The target, a helix-turn-helix motif protein from Tistrella, poses a problem of mixed chemistry: its site interleaves acidic and basic side chains with nonpolar patches and exposed backbone. A minibinder of 77 residues has to complement this surface without burying unpaired charges. All structures and binding effects described here come from computation, not from experiment.

Target sequence: MEAAVTDTLYPYTECGLDNVYLANGYTLRETPYGETLAIHDIDRLHRAIGLALVRRPGGLSGAELRFLRVELGWSQEELARLLGRDKQTVGRWERGESNIDPLAERVLKLIFTEHAGAENTPRLTERLSAFAAETAGGGRMDVVMEERGGWQSRAA

Starting binder, the initial lead: MLVEKIKKEDYDLYIFDVESEKGIVRIYVKIYKLRAPIIYREKDGKREFVEPFPEKDKEKVLKNLEKIAKYIVERLR

In silico complex, binder last:
Amino acid sequence: MEAAVTDTLYPYTECGLDNVYLANGYTLRETPYGETLAIHDIDRLHRAIGLALVRRPGGLSGAELRFLRVELGWSQEELARLLGRDKQTVGRWERGESNIDPLAERVLKLIFTEHAGAENTPRLTERLSAFAAETAGGGRMDVVMEERGGWQSRAA
Amino acid sequence: MLVEKIKKEDYDLYIFDVESEKGIVRIYVKIYKLRAPIIYREKDGKREFVEPFPEKDKEKVLKNLEKIAKYIVERLR
């Protein structure tokens, strides 16, 4: 049975974020134990989501910070140690209980960009200056992902 | 059969060995705190057949871990 043709976006809350949507590249399957979501190359999808988050204008939410940390394979303590903070501070950022330190955010964005294998890595000082000039977005920014010879985000 | 349970900060990992026609298949179930559970098998050191369960089914997944692992093995044949 084929799904109807649609431009409907799937809200991909399974990744732990409420602002990521899939345009295609997935199949919902009913099983005796619940519904599953079959995703083509989920590891690449999550890497692409992370890149979209760090490249878009605006700051990271706590949930987005957590997403990036988990994708890097780091505990809160490991991230805190890198940033010169304690684990509880990172935890508060991720839960939205305090604002994310802007410098820590910029460092994490640069780290994730390098980790995900981005082909261009300008000098750290140039990148940090560019991040500092970015306008902090007050609103939600949705990420729409599309699988087309690989996972890519749509332009906002 | 459950082989091992490993606790991590962001998830618990359950490892099952499941009998199939071609021998034992090892199935991994990650139960995240803030993401949907992920079920996969590993082949040649790479994750294969990764399927997240929707977050709303997390309690059902936990109560049926071995049955789900067996179901996945049968579907992948």

## Trial 1

What follows from changing binder aspartate 10 to glutamate? The modelled interaction gets weaker. Either loop residue forms a salt bridge with target Arg69 and touches Val70, while binder Glu51 loses contact with target Ala38. The extra length may fit less well, though the contacts do not clearly explain the loss.

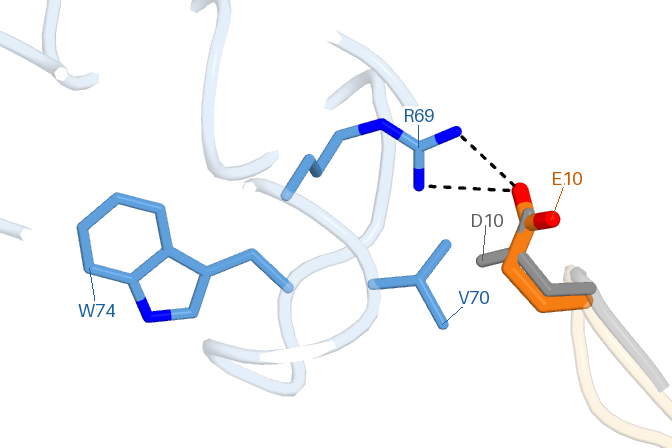
Aspartate 10 to glutamate near target Arg69 and Val70, with the old side chain gray, the new orange and target residues blue. These views use one predicted model apiece and draw its polar contacts as dashes; the discussion ignores those that don't recur across predictions.

## Trial 2

How does the binder fare with arginine 35 to asparagine? The calculation strongly disfavors it, yielding no reliable pose. From its loop, the arginine pairs with target Glu71, lies against Cys15, Phe67 and Val70, and hydrogen-bonds to the backbone of Cys15 and Phe67. Asparagine probably lacks the necessary reach and charge.

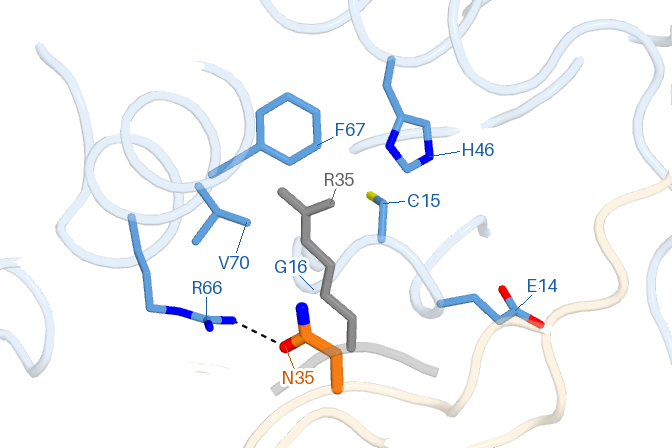
Arginine 35 to asparagine, with target Cys15, Phe67 and Val70.

## Trial 3

What about glutamate 9 to threonine, leucine 34 to tyrosine and glutamate 51 to asparagine together? Predicted binding diminishes greatly. Binder loop residue 9 loses its salt bridges to target Arg69 and Lys87, and strand residue 51 its bridge to Arg29. Binder Tyr34 touches target Arg66 as leucine did. Lost charge pairing is a plausible cause, but no substitution is isolated.

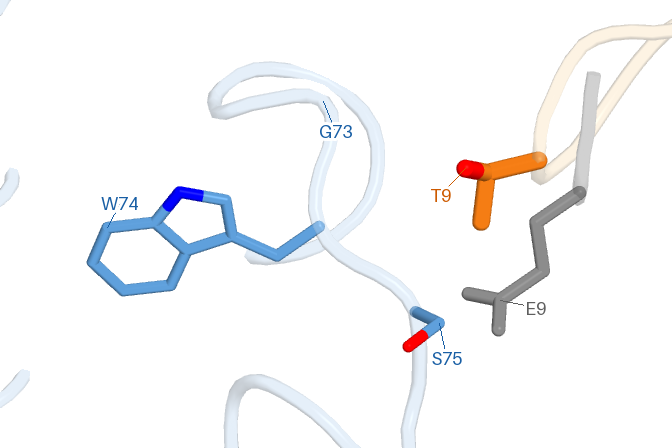
Glutamate 9 to threonine, with target Trp74 and Ser75.

## Trial 4

Suppose the binder takes glutamate 9 to methionine, leucine 34 to isoleucine and tyrosine 71 to leucine? This variant is far inferior by the score, and its placement is uncertain. Methionine cannot replace glutamate's salt bridges, and leucine removes the helix-borne ring that covers target Thr31, Pro32 and Tyr33. Any of the substitutions could contribute.

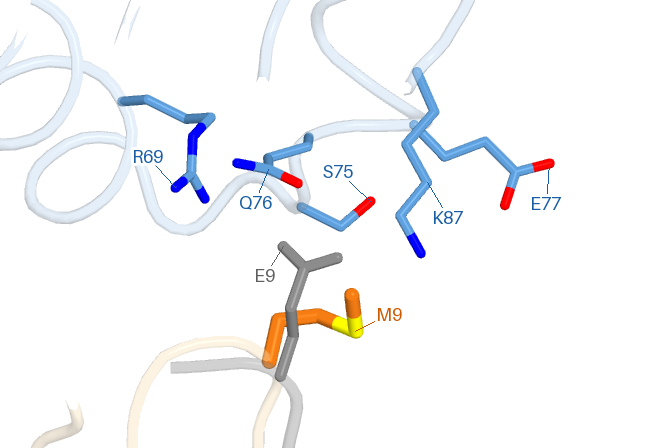
Glutamate 9 to methionine, with target Arg69, Gln76 and Lys87.

## Trial 5

What does asparagine 64 to tryptophan do in the binder's helix? It is predicted to diminish binding. Both side chains touch target Tyr33, so the large ring finds no new partner, and binder Asp57 loses its hydrogen bond to the backbone of target Glu35. The bulk may displace the target's loop.

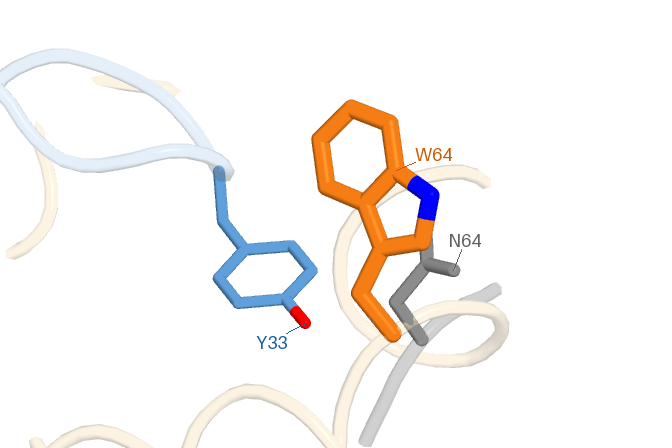
Asparagine 64 to tryptophan, beside target Tyr33.

## Trial 6

How do leucine 34 to arginine, alanine 36 to valine and glutamate 51 to phenylalanine combine? They are heavily disfavored by the calculation, and no dependable complex emerges. Possible causes include a positive charge beside target Arg66, crowding where binder Ala36 makes a backbone hydrogen bond with target Glu14, and loss of the acid facing target Arg29.

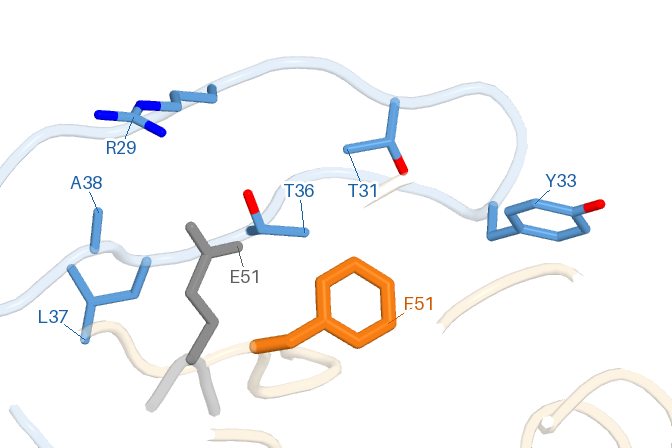
Glutamate 51 to phenylalanine, with target Arg29, Thr36 and Ala38.

## Trial 7

What happens with proline 54 to serine in a binder loop? The modelled interaction is essentially unchanged, and proline stays. Proline rests against target Glu35, whereas serine, which has a free backbone NH, makes a main-chain hydrogen bond with it. This exchange and some new neighboring contacts seem to roughly balance.

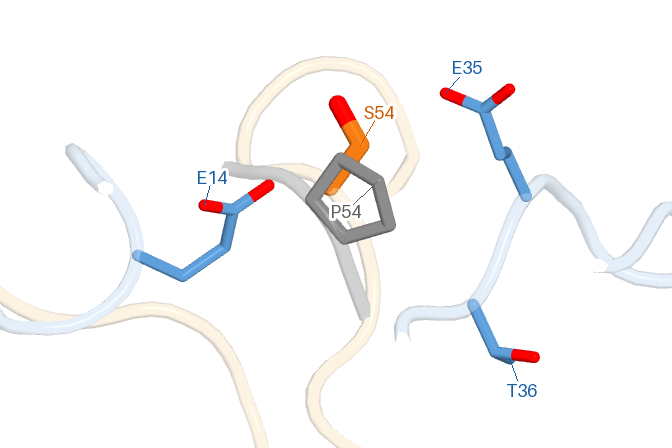
Proline 54 to serine, with target Glu14, Glu35 and Thr36.

## Trial 8

And arginine 35 to glutamine, phenylalanine 53 to valine and proline 54 to glycine? The result is inferior by the score. Binder Gln35 keeps only contact with target Cys15, Val53 shifts from target Thr36 to Leu37, and Gly54 hardly reaches the target. Binder Pro52 also loses its backbone bond to target Leu37. Losing arginine's network probably matters, though its share is unknown.

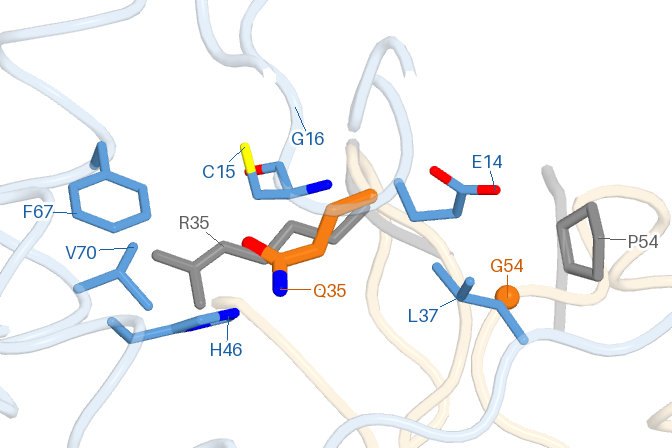
Arginine 35 to glutamine and proline 54 to glycine, with target Glu14, Cys15 and Phe67.

## Trial 9

What is the effect of binder tyrosine 71 to alanine? The modelled interaction weakens. Alanine still touches target Tyr33 but no longer reaches Thr31 or Pro32, suggesting that this helix position benefits from a broad side chain spanning the target's loop.

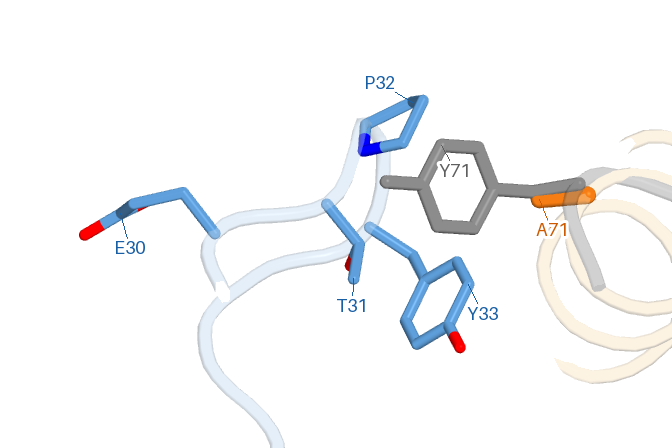
Tyrosine 71 to alanine, with target Thr31, Pro32 and Tyr33.

## Trial 10

Where do glutamate 9 to arginine, alanine 36 to threonine and glutamate 51 to arginine leave the binder? Predicted binding falls sharply, with no trustworthy pose. The charge reversals would set arginines against target Arg69, Lys87 and Arg29. Repulsion is likely, although the branched threonine may also crowd target Glu14.

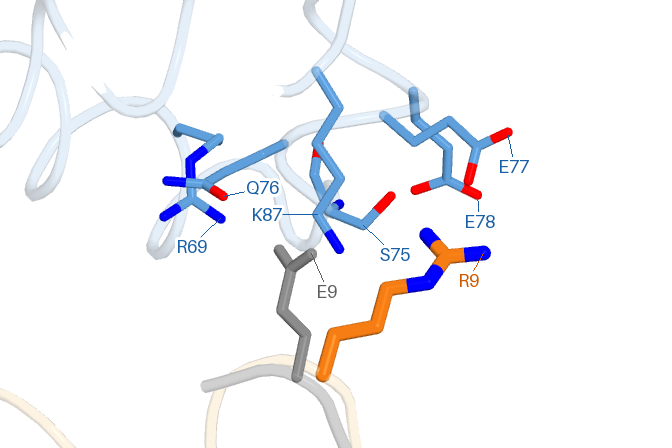
Glutamate 9 to arginine, overlaid on the earlier pose, with target Arg69 and Lys87.

## Trial 11

What comes of tyrosine 32 to phenylalanine, arginine 47 to tyrosine and phenylalanine 49 to alanine? The calculation strongly disfavors the set and cannot place it confidently. Of these binder strand residues, Arg47 pairs with target Asp43, while Tyr32 and Phe49 only graze target Val70 and Arg29, respectively. Such sparse contacts hardly explain so large a loss; the binder's own sheet may suffer.

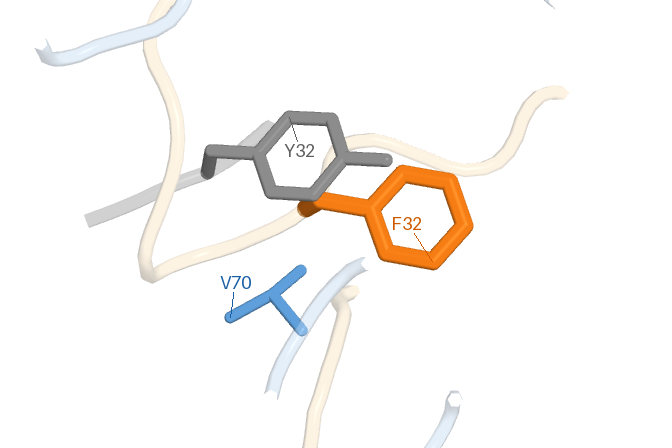
Tyrosine 32 to phenylalanine, overlaid on the earlier pose, with target Val70.

## Trial 12

How does binder arginine 35 to tryptophan perform? It is far inferior by the score, again without a credible pose. The rigid, neutral ring cannot form the salt bridge to target Glu71. Together with the asparagine result, this suggests that the position needs arginine's charge and flexible reach, which bulk cannot replace.

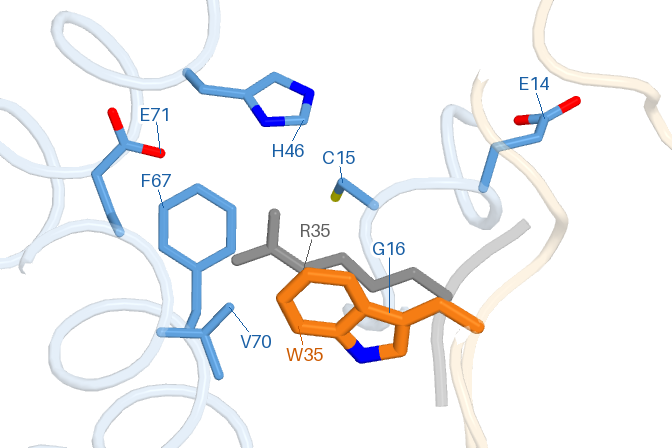
Arginine 35 to tryptophan, with target Cys15, Phe67 and Glu71.

## Trial 13

What does lysine 67 to glutamate change in the binder's helix? Predicted binding stays level, and lysine is retained. Both residues lie against target Tyr33 without a salt bridge, so the contact probably uses the side chain's hydrocarbon stem, whatever the charge.

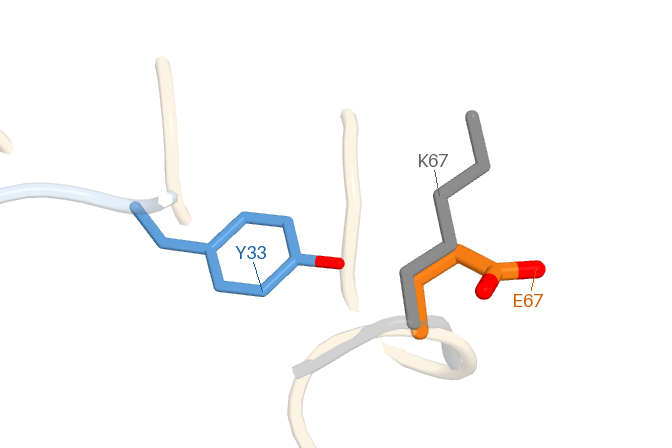
Lysine 67 to glutamate, beside target Tyr33.

## Trial 14

What results from valine 29 to alanine, glutamate 55 to arginine and alanine 69 to valine? The set is predicted to boost binding and becomes the current lead. Binder loop residue 55, previously without steady contacts, now forms salt bridges with target Glu14 and Glu35 and a hydrogen bond with Tyr10. Binder Pro52 loses its hold on target Leu37 and Ile42. Binder strand residue 29 and helix residue 69 make no steady target contact, but cannot be excluded as contributors.

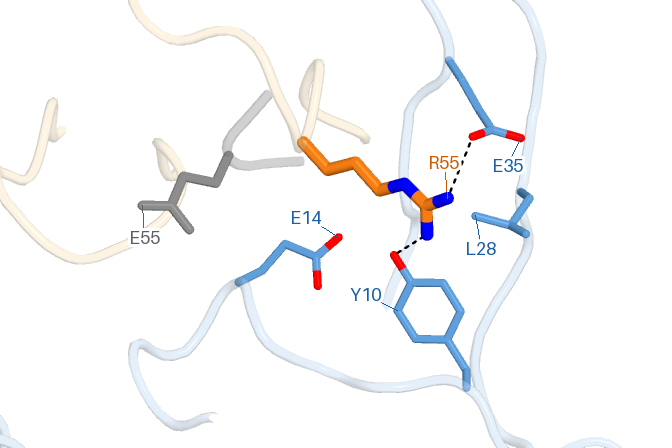
Glutamate 55 to arginine, with target Tyr10, Glu14 and Glu35.

## Trial 15

How does this lead respond to arginine 55 to alanine? The modelled interaction holds about steady, and arginine is kept. Alanine gives up all the arginine's contacts, so these seem unnecessary for the preceding gain. That gain may instead reflect removing a glutamate near the target's acids, or the substitutions at binder positions 29 and 69.

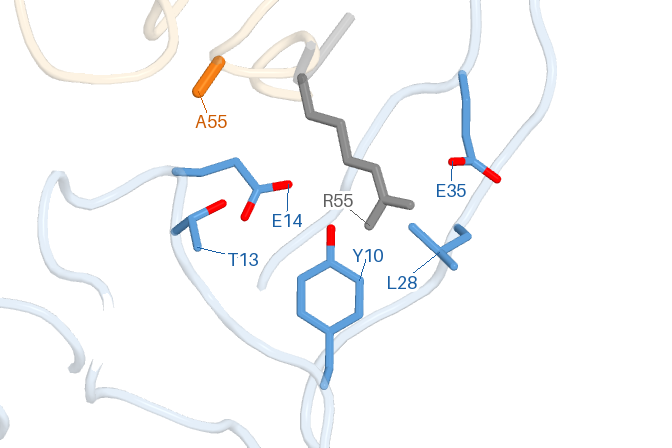
Arginine 55 to alanine, with target Tyr10, Glu14 and Glu35.

## Trial 16

What about aspartate 10 to serine, alanine 36 to glutamine and arginine 47 to methionine? The calculation disfavors them by a wide margin and finds no convincing pose. The binder loses the charges that pair with target Arg69 and Asp43, and adds bulk beside target Glu14. These effects cannot be separated.

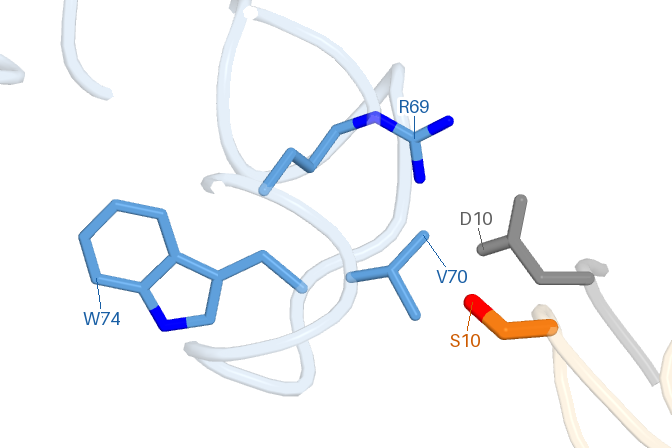
Aspartate 10 to serine, with target Arg69 and Val70.

## Trial 17

Suppose aspartate 10 to asparagine accompanies leucine 34 to methionine and isoleucine 68 to threonine? The modelled interaction gets weaker. Binder Asn10 hydrogen-bonds to target Arg69 and the Trp74 backbone, but both it and binder Glu9 now lack salt bridges to Arg69. Binder Met34 and Thr68 still touch target Arg66 and Tyr33, respectively. Hydrogen bonds may be poor compensation for charge here, though the substitutions are not tested separately.

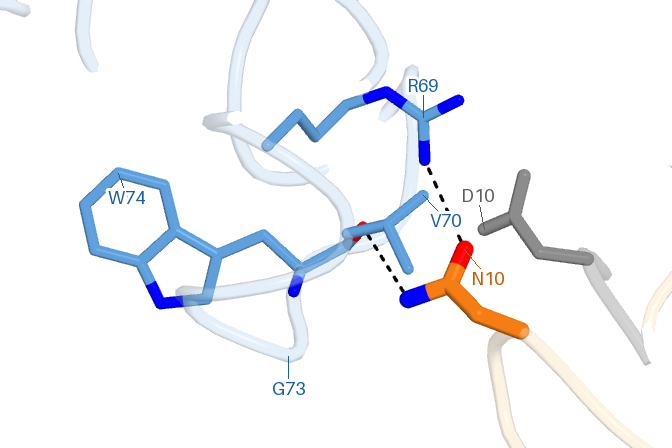
Aspartate 10 to asparagine, with target Arg69 and Trp74.

## Trial 18

What does proline 52 to methionine do in the binder's strand? It is favored by the calculation and joins the current lead. By now proline only brushes target Thr36 and Leu37. Methionine nestles against target Tyr12, Glu14, Leu37 and Ile42 and restores the backbone bond to Leu37, while binder Phe49 gains contact with target Ala38 and Ile39. Better nonpolar packing appears to outweigh the lost links from binder Arg47 to target Asp43 and from Arg55 to target Tyr10.

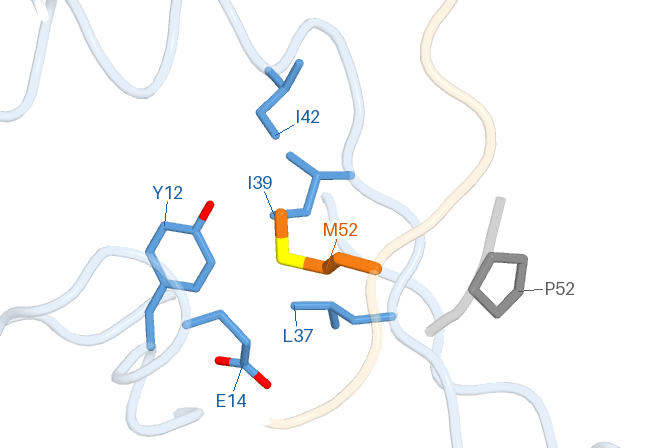
Proline 52 to methionine, with target Tyr12, Leu37 and Ile42.

## The resulting design

The best design overall carries Ala29, Met52, Arg55 and Val69. It is superior to the start by the score, and its interface is predicted with confidence.

Final sequence: MLVEKIKKEDYDLYIFDVESEKGIVRIYAKIYKLRAPIIYREKDGKREFVEMFPRKDKEKVLKNLEKIVKYIVERLR

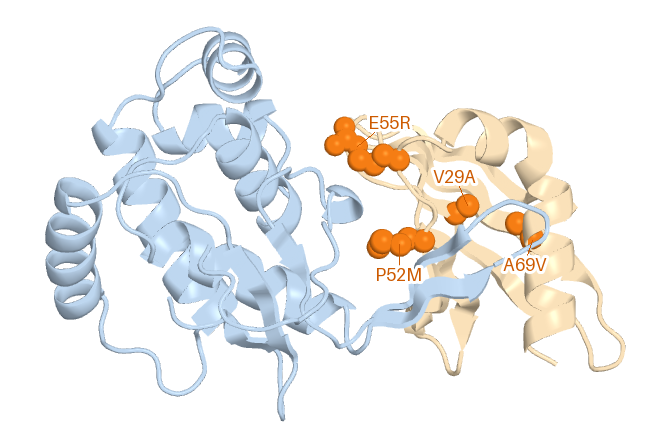
The final complex, with the target pale blue, the binder pale orange and the changed side chains as orange spheres.

## What this target wants

The predictions favor arginine at binder position 35, linking target Glu71 with the backbone of Cys15 and Phe67. They favor a flexible nonpolar side chain at 52, against target Tyr12, Leu37 and Ile42, and a broad tyrosine at 71, over target Thr31 to Tyr33. On evidence mostly from combined substitutions, they also favor acids at binder positions 9, 10 and 51, facing target Arg69, Lys87 and Arg29, and a small residue at 36.

Binder positions 54 and 67 look tolerant, and arginine and alanine serve about equally at 55. The calculations argue against replacing binder Arg35, neutralizing or reversing the interface acids, lengthening Asp10, shrinking Tyr71 or placing tryptophan at 64.